Mutations in a nanobody designed against a GntR family regulator

The target is a DNA-binding transcriptional regulator of the GntR family, from Actinomycetes.

Target sequence: MSAAGTTGERRPLAPVASVSRRAAVVAQIRRGIVAGVLRPGDKLTELALAADLQVSRATVREALGQLAREGLVVSEPYRGLRVADLDEDALRDLARTRAALDVLAGSDVLSDATGRRLDHVRRAWADFETTAFDADPVVRHEGHLAFHRAVWAAAENVVLDQLWPVIEAHLTIALAQDQAVRHDPERSHRLHRELVDALESGDATRVEQTFRAHSITSVDELIALRQPDPTRRGDRATPGQEQRTTA

Starting nanobody, numbered sequentially along its chain: QVQLVESGGGSVQAGGSLRLSCVASGDLLDFENMGWFRQAPGKEREGVAALLLTIGVTYYADSVKGRFTVSLDNAKNTVYLQMNSLKPEDTALYYCAAAEENPDGVFDPDAYDYWGQGTQVTVSA

Backbone model:
Amino acid sequence: MSAAGTTGERRPLAPVASVSRRAAVVAQIRRGIVAGVLRPGDKLTELALAADLQVSRATVREALGQLAREGLVVSEPYRGLRVADLDEDALRDLARTRAALDVLAGSDVLSDATGRRLDHVRRAWADFETTAFDADPVVRHEGHLAFHRAVWAAAENVVLDQLWPVIEAHLTIALAQDQAVRHDPERSHRLHRELVDALESGDATRVEQTFRAHSITSVDELIALRQPDPTRRGDRATPGQEQRTTA
Amino acid sequence: QVQLVESGGGSVQAGGSLRLSCVASGDLLDFENMGWFRQAPGKEREGVAALLLTIGVTYYADSVKGRFTVSLDNAKNTVYLQMNSLKPEDTALYYCAAAEENPDGVFDPDAYDYWGQGTQVTVSA
């Protein structure tokens, strides 16, 4: 032991209590975002959240500070505090960035001649299947993120590990946006199975193509689903035709 | 009952500096936003600077960026406006304002619930 021999010079840190009220509020707000109760772009106020959650404004402020550092809550210029929202350009940027990093992770898994990295993905797939069809959209969402995190972790790339929290925040918003217009666990299961099948094939070209397409195609489809279809809308009124003229 | 009291106004020559203070009688935790506004004679009240207390973000009107700085002293329930490189155009009655809920527009006077009485700033050429 060092100079103290028994840690006598350094006091041990006190044990922390169970899950803090701040952590509980953070979890509940995140659940609200995933469930669609708090939509991307929605205005957030401490007063309204404190009333809804029956906690103090101080606790809500702490939780919102944490969510802001995580990127789930943002301040917009001249508009205050809101749930993060990814417009079409941001969704495409996320998809392209994630595609490149996912391909890197998949390639690194495939390059392991021992098969140990692929075994990690196989275990993650088994875990994913336990949540993929859960009735609770939060459970499905968390299982979805955990699978992708596990694929990155299996690559054993310290930089990918460090980048994951940054991507996770953006992906959380994008998946909530997708879930609002597309509620199809069978499609999600099939698309993630395709990633596993590509790795199992041992085919580097198939891995590259499948991993790249996974996020890009999904975002392209999400953007298409959100666009109005003029022939299908057939509104007798003409919503959105009146434009604000310049002063 | 919430009261906001501004101080630190006065007369200064162009290029000079002033520091305004706004003391809140309540707890700053009761507000999501604090703002500084100004009104010159015959003009509309305009936003100068704002502080979103929830996450500590500051906003500035383009006309004052780089010259004015907002700061906070939680222990004193006080918000400051440091005004440097003052110009005759900065002459106005300066108001501190607070909003219970974050506004859609941080410089929209109608979004603020409480107002101080104002402190005069005069910048001579």

All structures and binding outcomes described here were predicted by computation, and none was measured in an assay.

The first design carried L29I in CDR1 of the binder, where the leucine rested against the target's helical residues A58 and R61. When introduced into this binder, L29I had essentially no effect on predicted binding. Isoleucine lay against the same residues, which suggests that this patch accepts a hydrophobic side chain of that size with either branching pattern. The starting design remained the parent sequence.

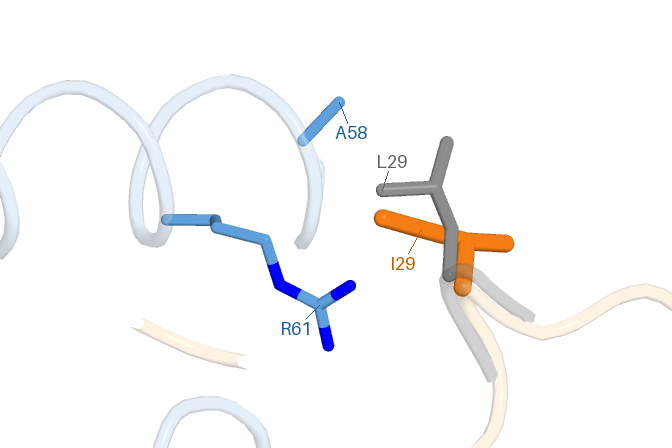
L29I beside target A58 and R61, with the old side chain in gray, the new one in orange and the target's residues in blue. Here and below, any dashes link polar atoms that lie close in one sampled model; the discussion ignores those that don't recur across predictions.

F31G removed an aromatic side chain from CDR1, at a position whose backbone formed a hydrogen bond with target R61. Compared with the parent sequence, the variant was predicted to bind much more weakly, and it was dropped. The model could not place it reliably on the target. Glycine can make the same backbone bond in principle, so the phenylalanine may have mattered by holding the loop in shape.

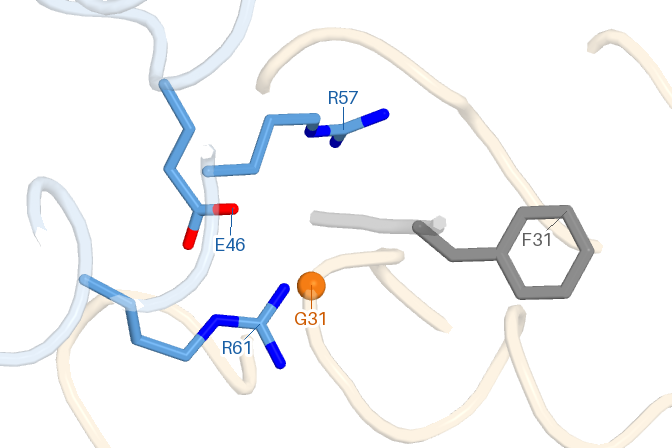
F31G laid onto the earlier design's pose, with target E46, R57 and R61.

In CDR2, V57Q replaced a valine that only grazed target S75. Predicted binding after the mutation was about the same. The glutamine found no lasting partner, although the backbone of binder L28 gained a hydrogen bond to target R61. Position 57 appeared to be peripheral, and the valine was retained.

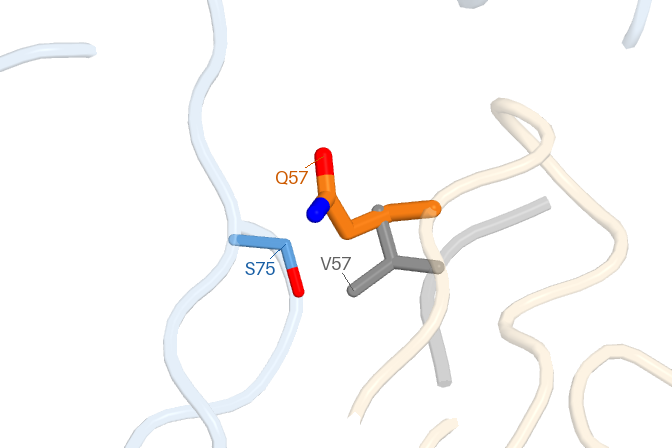
V57Q near target S75.

L53A shortened another CDR2 residue, one that just brushed target R61. The predicted affinity of this variant trailed that of the parent sequence, so leucine stayed. No dependable bound arrangement emerged. Such a light contact does not readily explain the loss, but the leucine may have supported the binder's own loops.

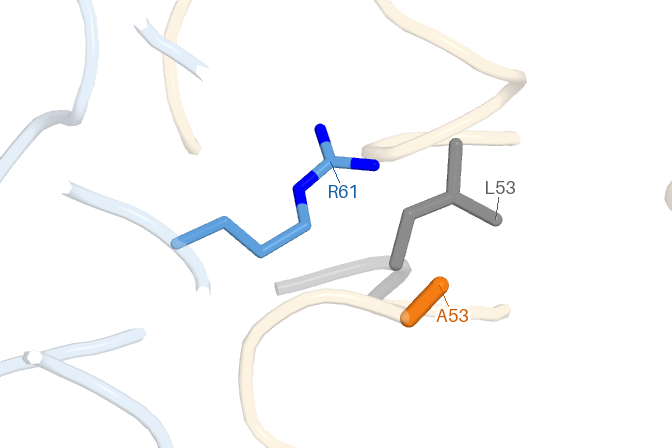
L53A laid onto the earlier design's pose, with target R61.

E32T altered a well-connected CDR1 position. The glutamate formed a salt bridge with target R57, hydrogen-bonded to the backbone of E46 and L47, and lay against T45 and E46, close to the latter's negative charge. In this binder, E32T left predicted binding roughly unchanged. Threonine kept only the packing against E46. Relief from charge repulsion may have offset the lost polar bonds. The mutation was not carried forward.

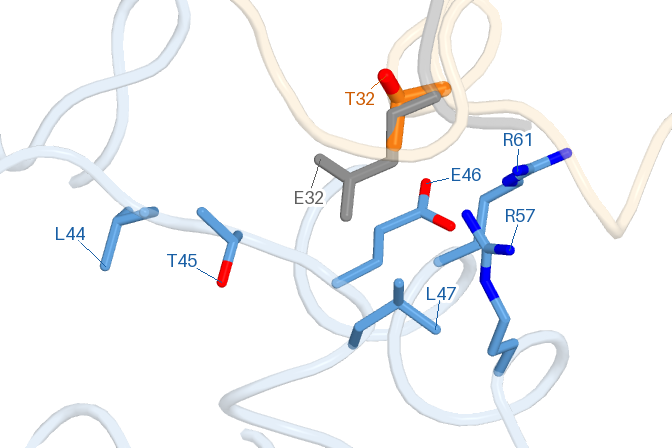
E32T with target L44, T45, E46, L47, R57 and R61.

The next design, D104Q, changed a CDR3 aspartate that lay against target K43 and formed salt bridges with both K43 and R82. Set against the parent sequence, the variant was expected to bind more weakly and was discarded. Its position on the target was uncertain. Glutamine is longer and neutral, so the likely cost was the loss of a negative charge well placed between these basic side chains.

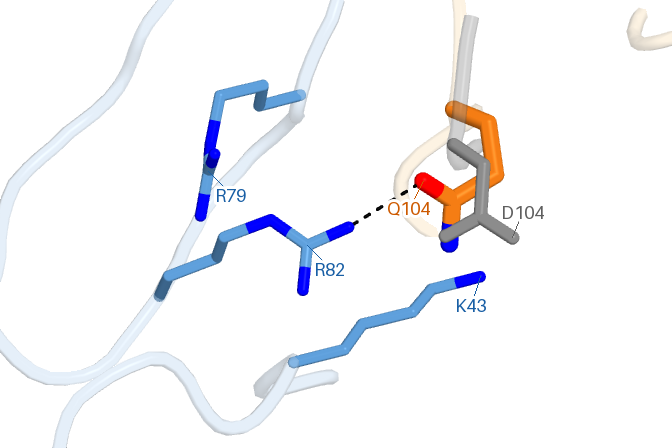
D104Q with target K43, R79 and R82.

T54W put a large aromatic ring in CDR2, where threonine hydrogen-bonded to target E46 and nestled against E46, L64 and L81. Predicted binding after this change was greatly reduced, and the threonine was kept. The variant had no credible bound structure. Threonine offers both a hydroxyl for the acid and a methyl for the leucines in a small volume, whereas tryptophan probably could not fit the space.

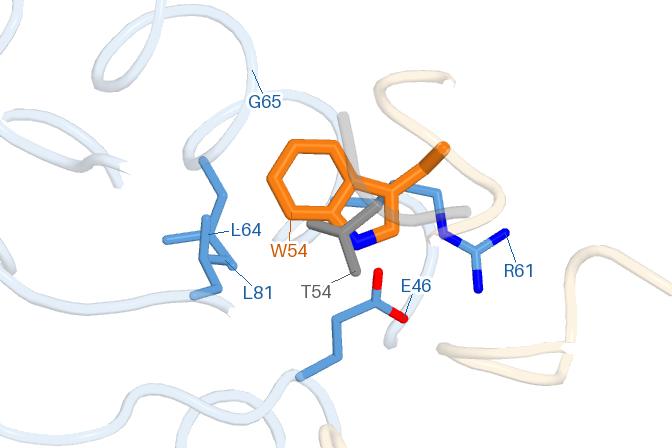
T54W with target E46, R61, L64, G65 and L81.

G105N added a side chain at a CDR3 glycine that had only marginal contact with target Y78. The predicted affinity conferred by G105N exceeded that of the parent sequence. Asparagine packed against Y78, while binder Y59 lost its hydrogen bond to the backbone of target E76. Fuller contact with the tyrosine in this target loop plausibly outweighed that loss. The G105N variant became the parent sequence.

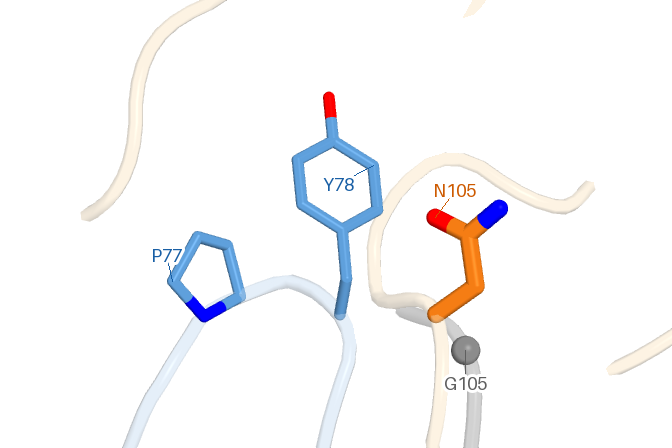
G105N beside target P77 and Y78.

On that background, Y59F removed the hydroxyl from a CDR2 tyrosine that hydrogen-bonded to target S75 and lay across E76 and P77. Once introduced, Y59F impaired predicted binding. The phenylalanine still packed against S75, E76 and P77, and binder I55 picked up contact with target G65, but the bond to S75 was gone. Packing alone apparently could not make up for the hydroxyl, and the parent sequence was unchanged.

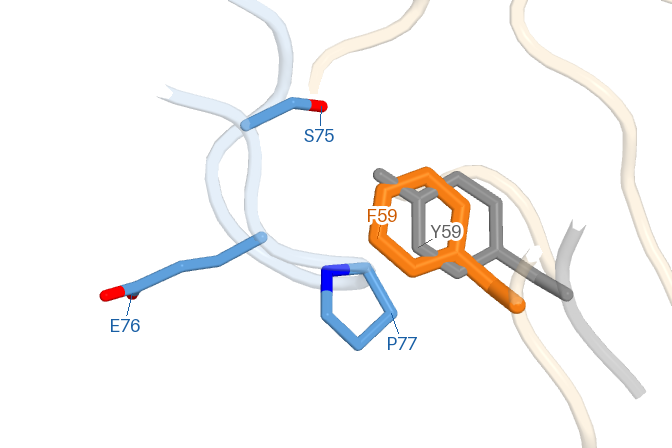
Y59F with target S75, E76 and P77.

P103D placed an acid in CDR3, at a proline that skimmed target K43 and G80. Relative to the parent sequence, the variant was predicted to bind more weakly and was set aside. Aspartate made the same faint contacts and formed no salt bridge with K43, while binder Y59 regained its bond to the backbone of target E76. These contacts do not account for the decline, but proximity to a lysine was evidently not enough to reward another acid.

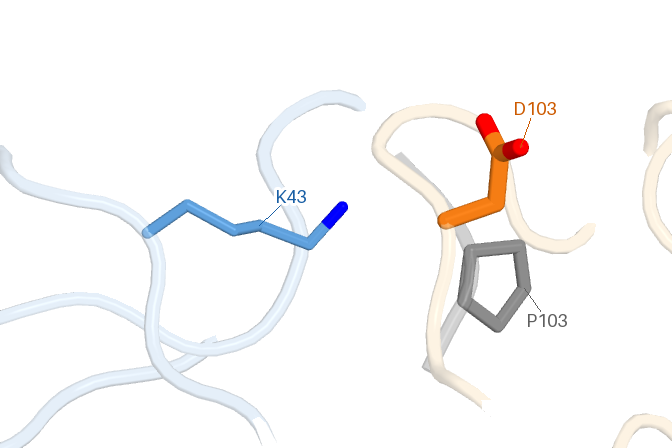
P103D near target K43.

P103R tried a positive charge in place of the same proline, at the fringe of target K43 and G80. Computed binding after P103R was little changed. Arginine also stayed at the fringe, and binder D104 gained packing against target R79. The result suggested that proline's rigid ring was not strictly required here. With no gain, the mutation was not adopted.

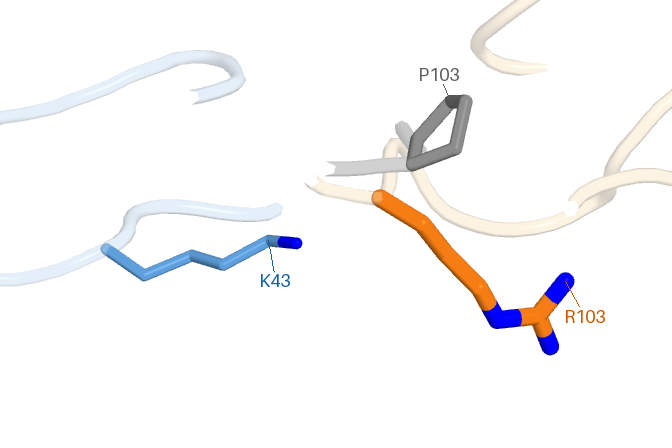
P103R near target K43.

Y59A took away both the hydroxyl that bonded to target S75 and the ring that covered E76 and P77. The predicted affinity of the variant fell far below that of the parent sequence, which was retained. The model no longer settled on a bound arrangement. Since this loss was larger than with phenylalanine, the ring and the hydroxyl probably each contributed.

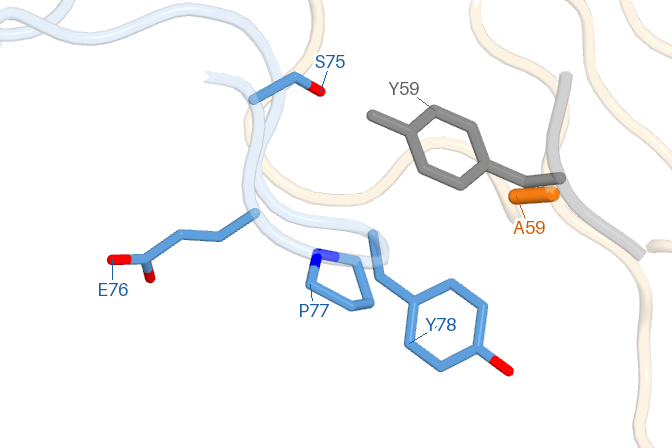
Y59A with target S75, E76, P77 and Y78.

V106T exchanged a methyl for a hydroxyl in CDR3. The valine had touched target Y78 in the starting design, but in the parent sequence it packed against P77 and shared a backbone-to-backbone hydrogen bond with it. Added to this binder, V106T improved predicted binding. Threonine preserved both interactions. Elsewhere, binder D104 gained packing against target R79, while binder E32 and E101 lost their contacts with target L47. The contacts leave the gain unexplained, though a similarly shaped but more polar side chain may suit this position better. G105N/V106T became the parent sequence.

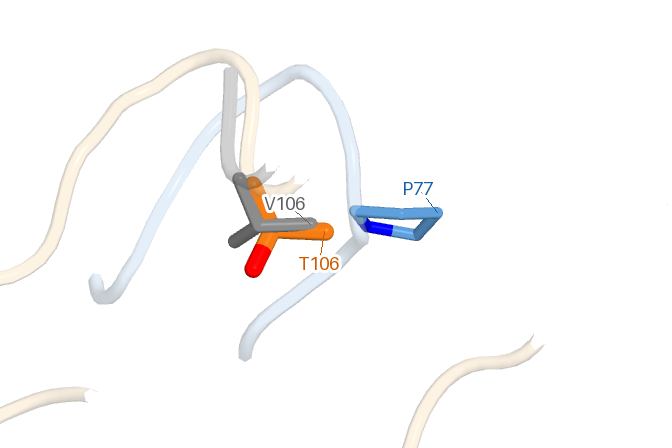
V106T beside target P77.

P103N introduced a neutral amide at the proline that lightly touched target K43 and G80. Against the new parent sequence, the variant was predicted to bind far more weakly and was not kept. Asparagine only grazed K43, R79 and G80. Binder D104 lost its packing against target R79 and its backbone bond with G80, and binder I55 lost contact with target L64, although E32 and E101 recovered their contacts with L47. The cost may have come from disturbing D104 next door. Aspartate and asparagine both fared poorly where arginine was tolerated, so short polar side chains may favor an unsuitable loop shape, though asparagine was tested on a different background.

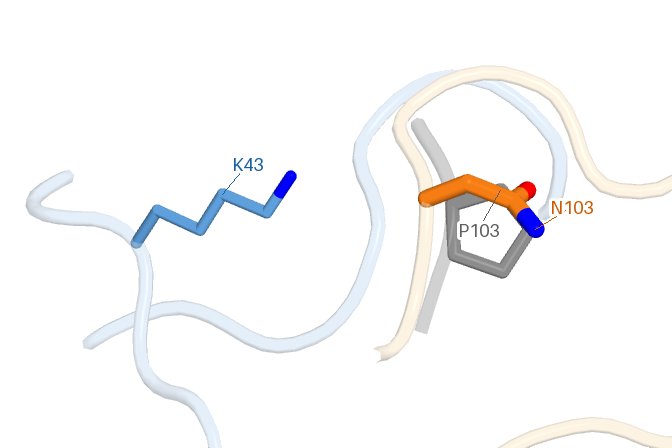
P103N near target K43.

The best design overall was G105N/V106T. It was predicted to bind much better than the starting nanobody, and its interface was modelled with moderate confidence.

Final sequence: QVQLVESGGGSVQAGGSLRLSCVASGDLLDFENMGWFRQAPGKEREGVAALLLTIGVTYYADSVKGRFTVSLDNAKNTVYLQMNSLKPEDTALYYCAAAEENPDNTFDPDAYDYWGQGTQVTVSA

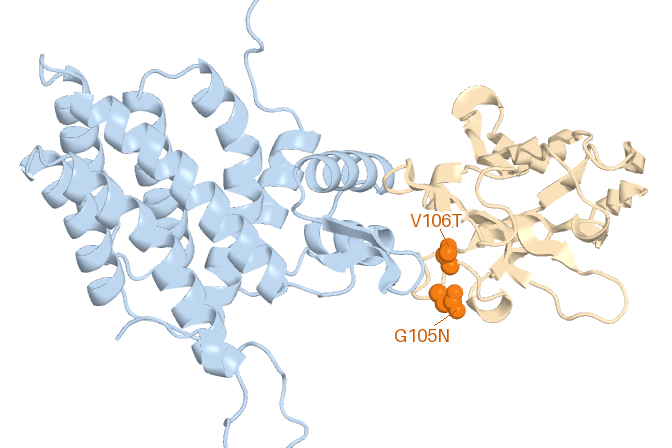
The final complex, with the target in pale blue, the binder in pale orange and the side chains changed by G105N/V106T as orange spheres.

For this target, the predictions favor a CDR3 that follows the target from P77 to G80 through backbone hydrogen bonds and close packing. They favor an acid at binder position 104 to pair with target K43 and R82, asparagine at 105 against Y78, and threonine at 106 against P77. In CDR2, they favor a small residue such as threonine at 54, between target E46, L64 and L81, and tyrosine at 59, with its ring on E76 and P77 and its hydroxyl at S75. Binder L52, I55 and N102 also met target L81, and F107 met Y78, but these positions were never varied.

The predictions also favor keeping the bulk of binder F31 and L53, despite their modest direct contacts, while positions 29, 32 and 57 each tolerated the substitution tried. The changes they argue against are trimming F31, L53 or Y59, removing the hydroxyl at 59, placing a large ring at 54, neutralizing D104, and putting aspartate or asparagine at 103.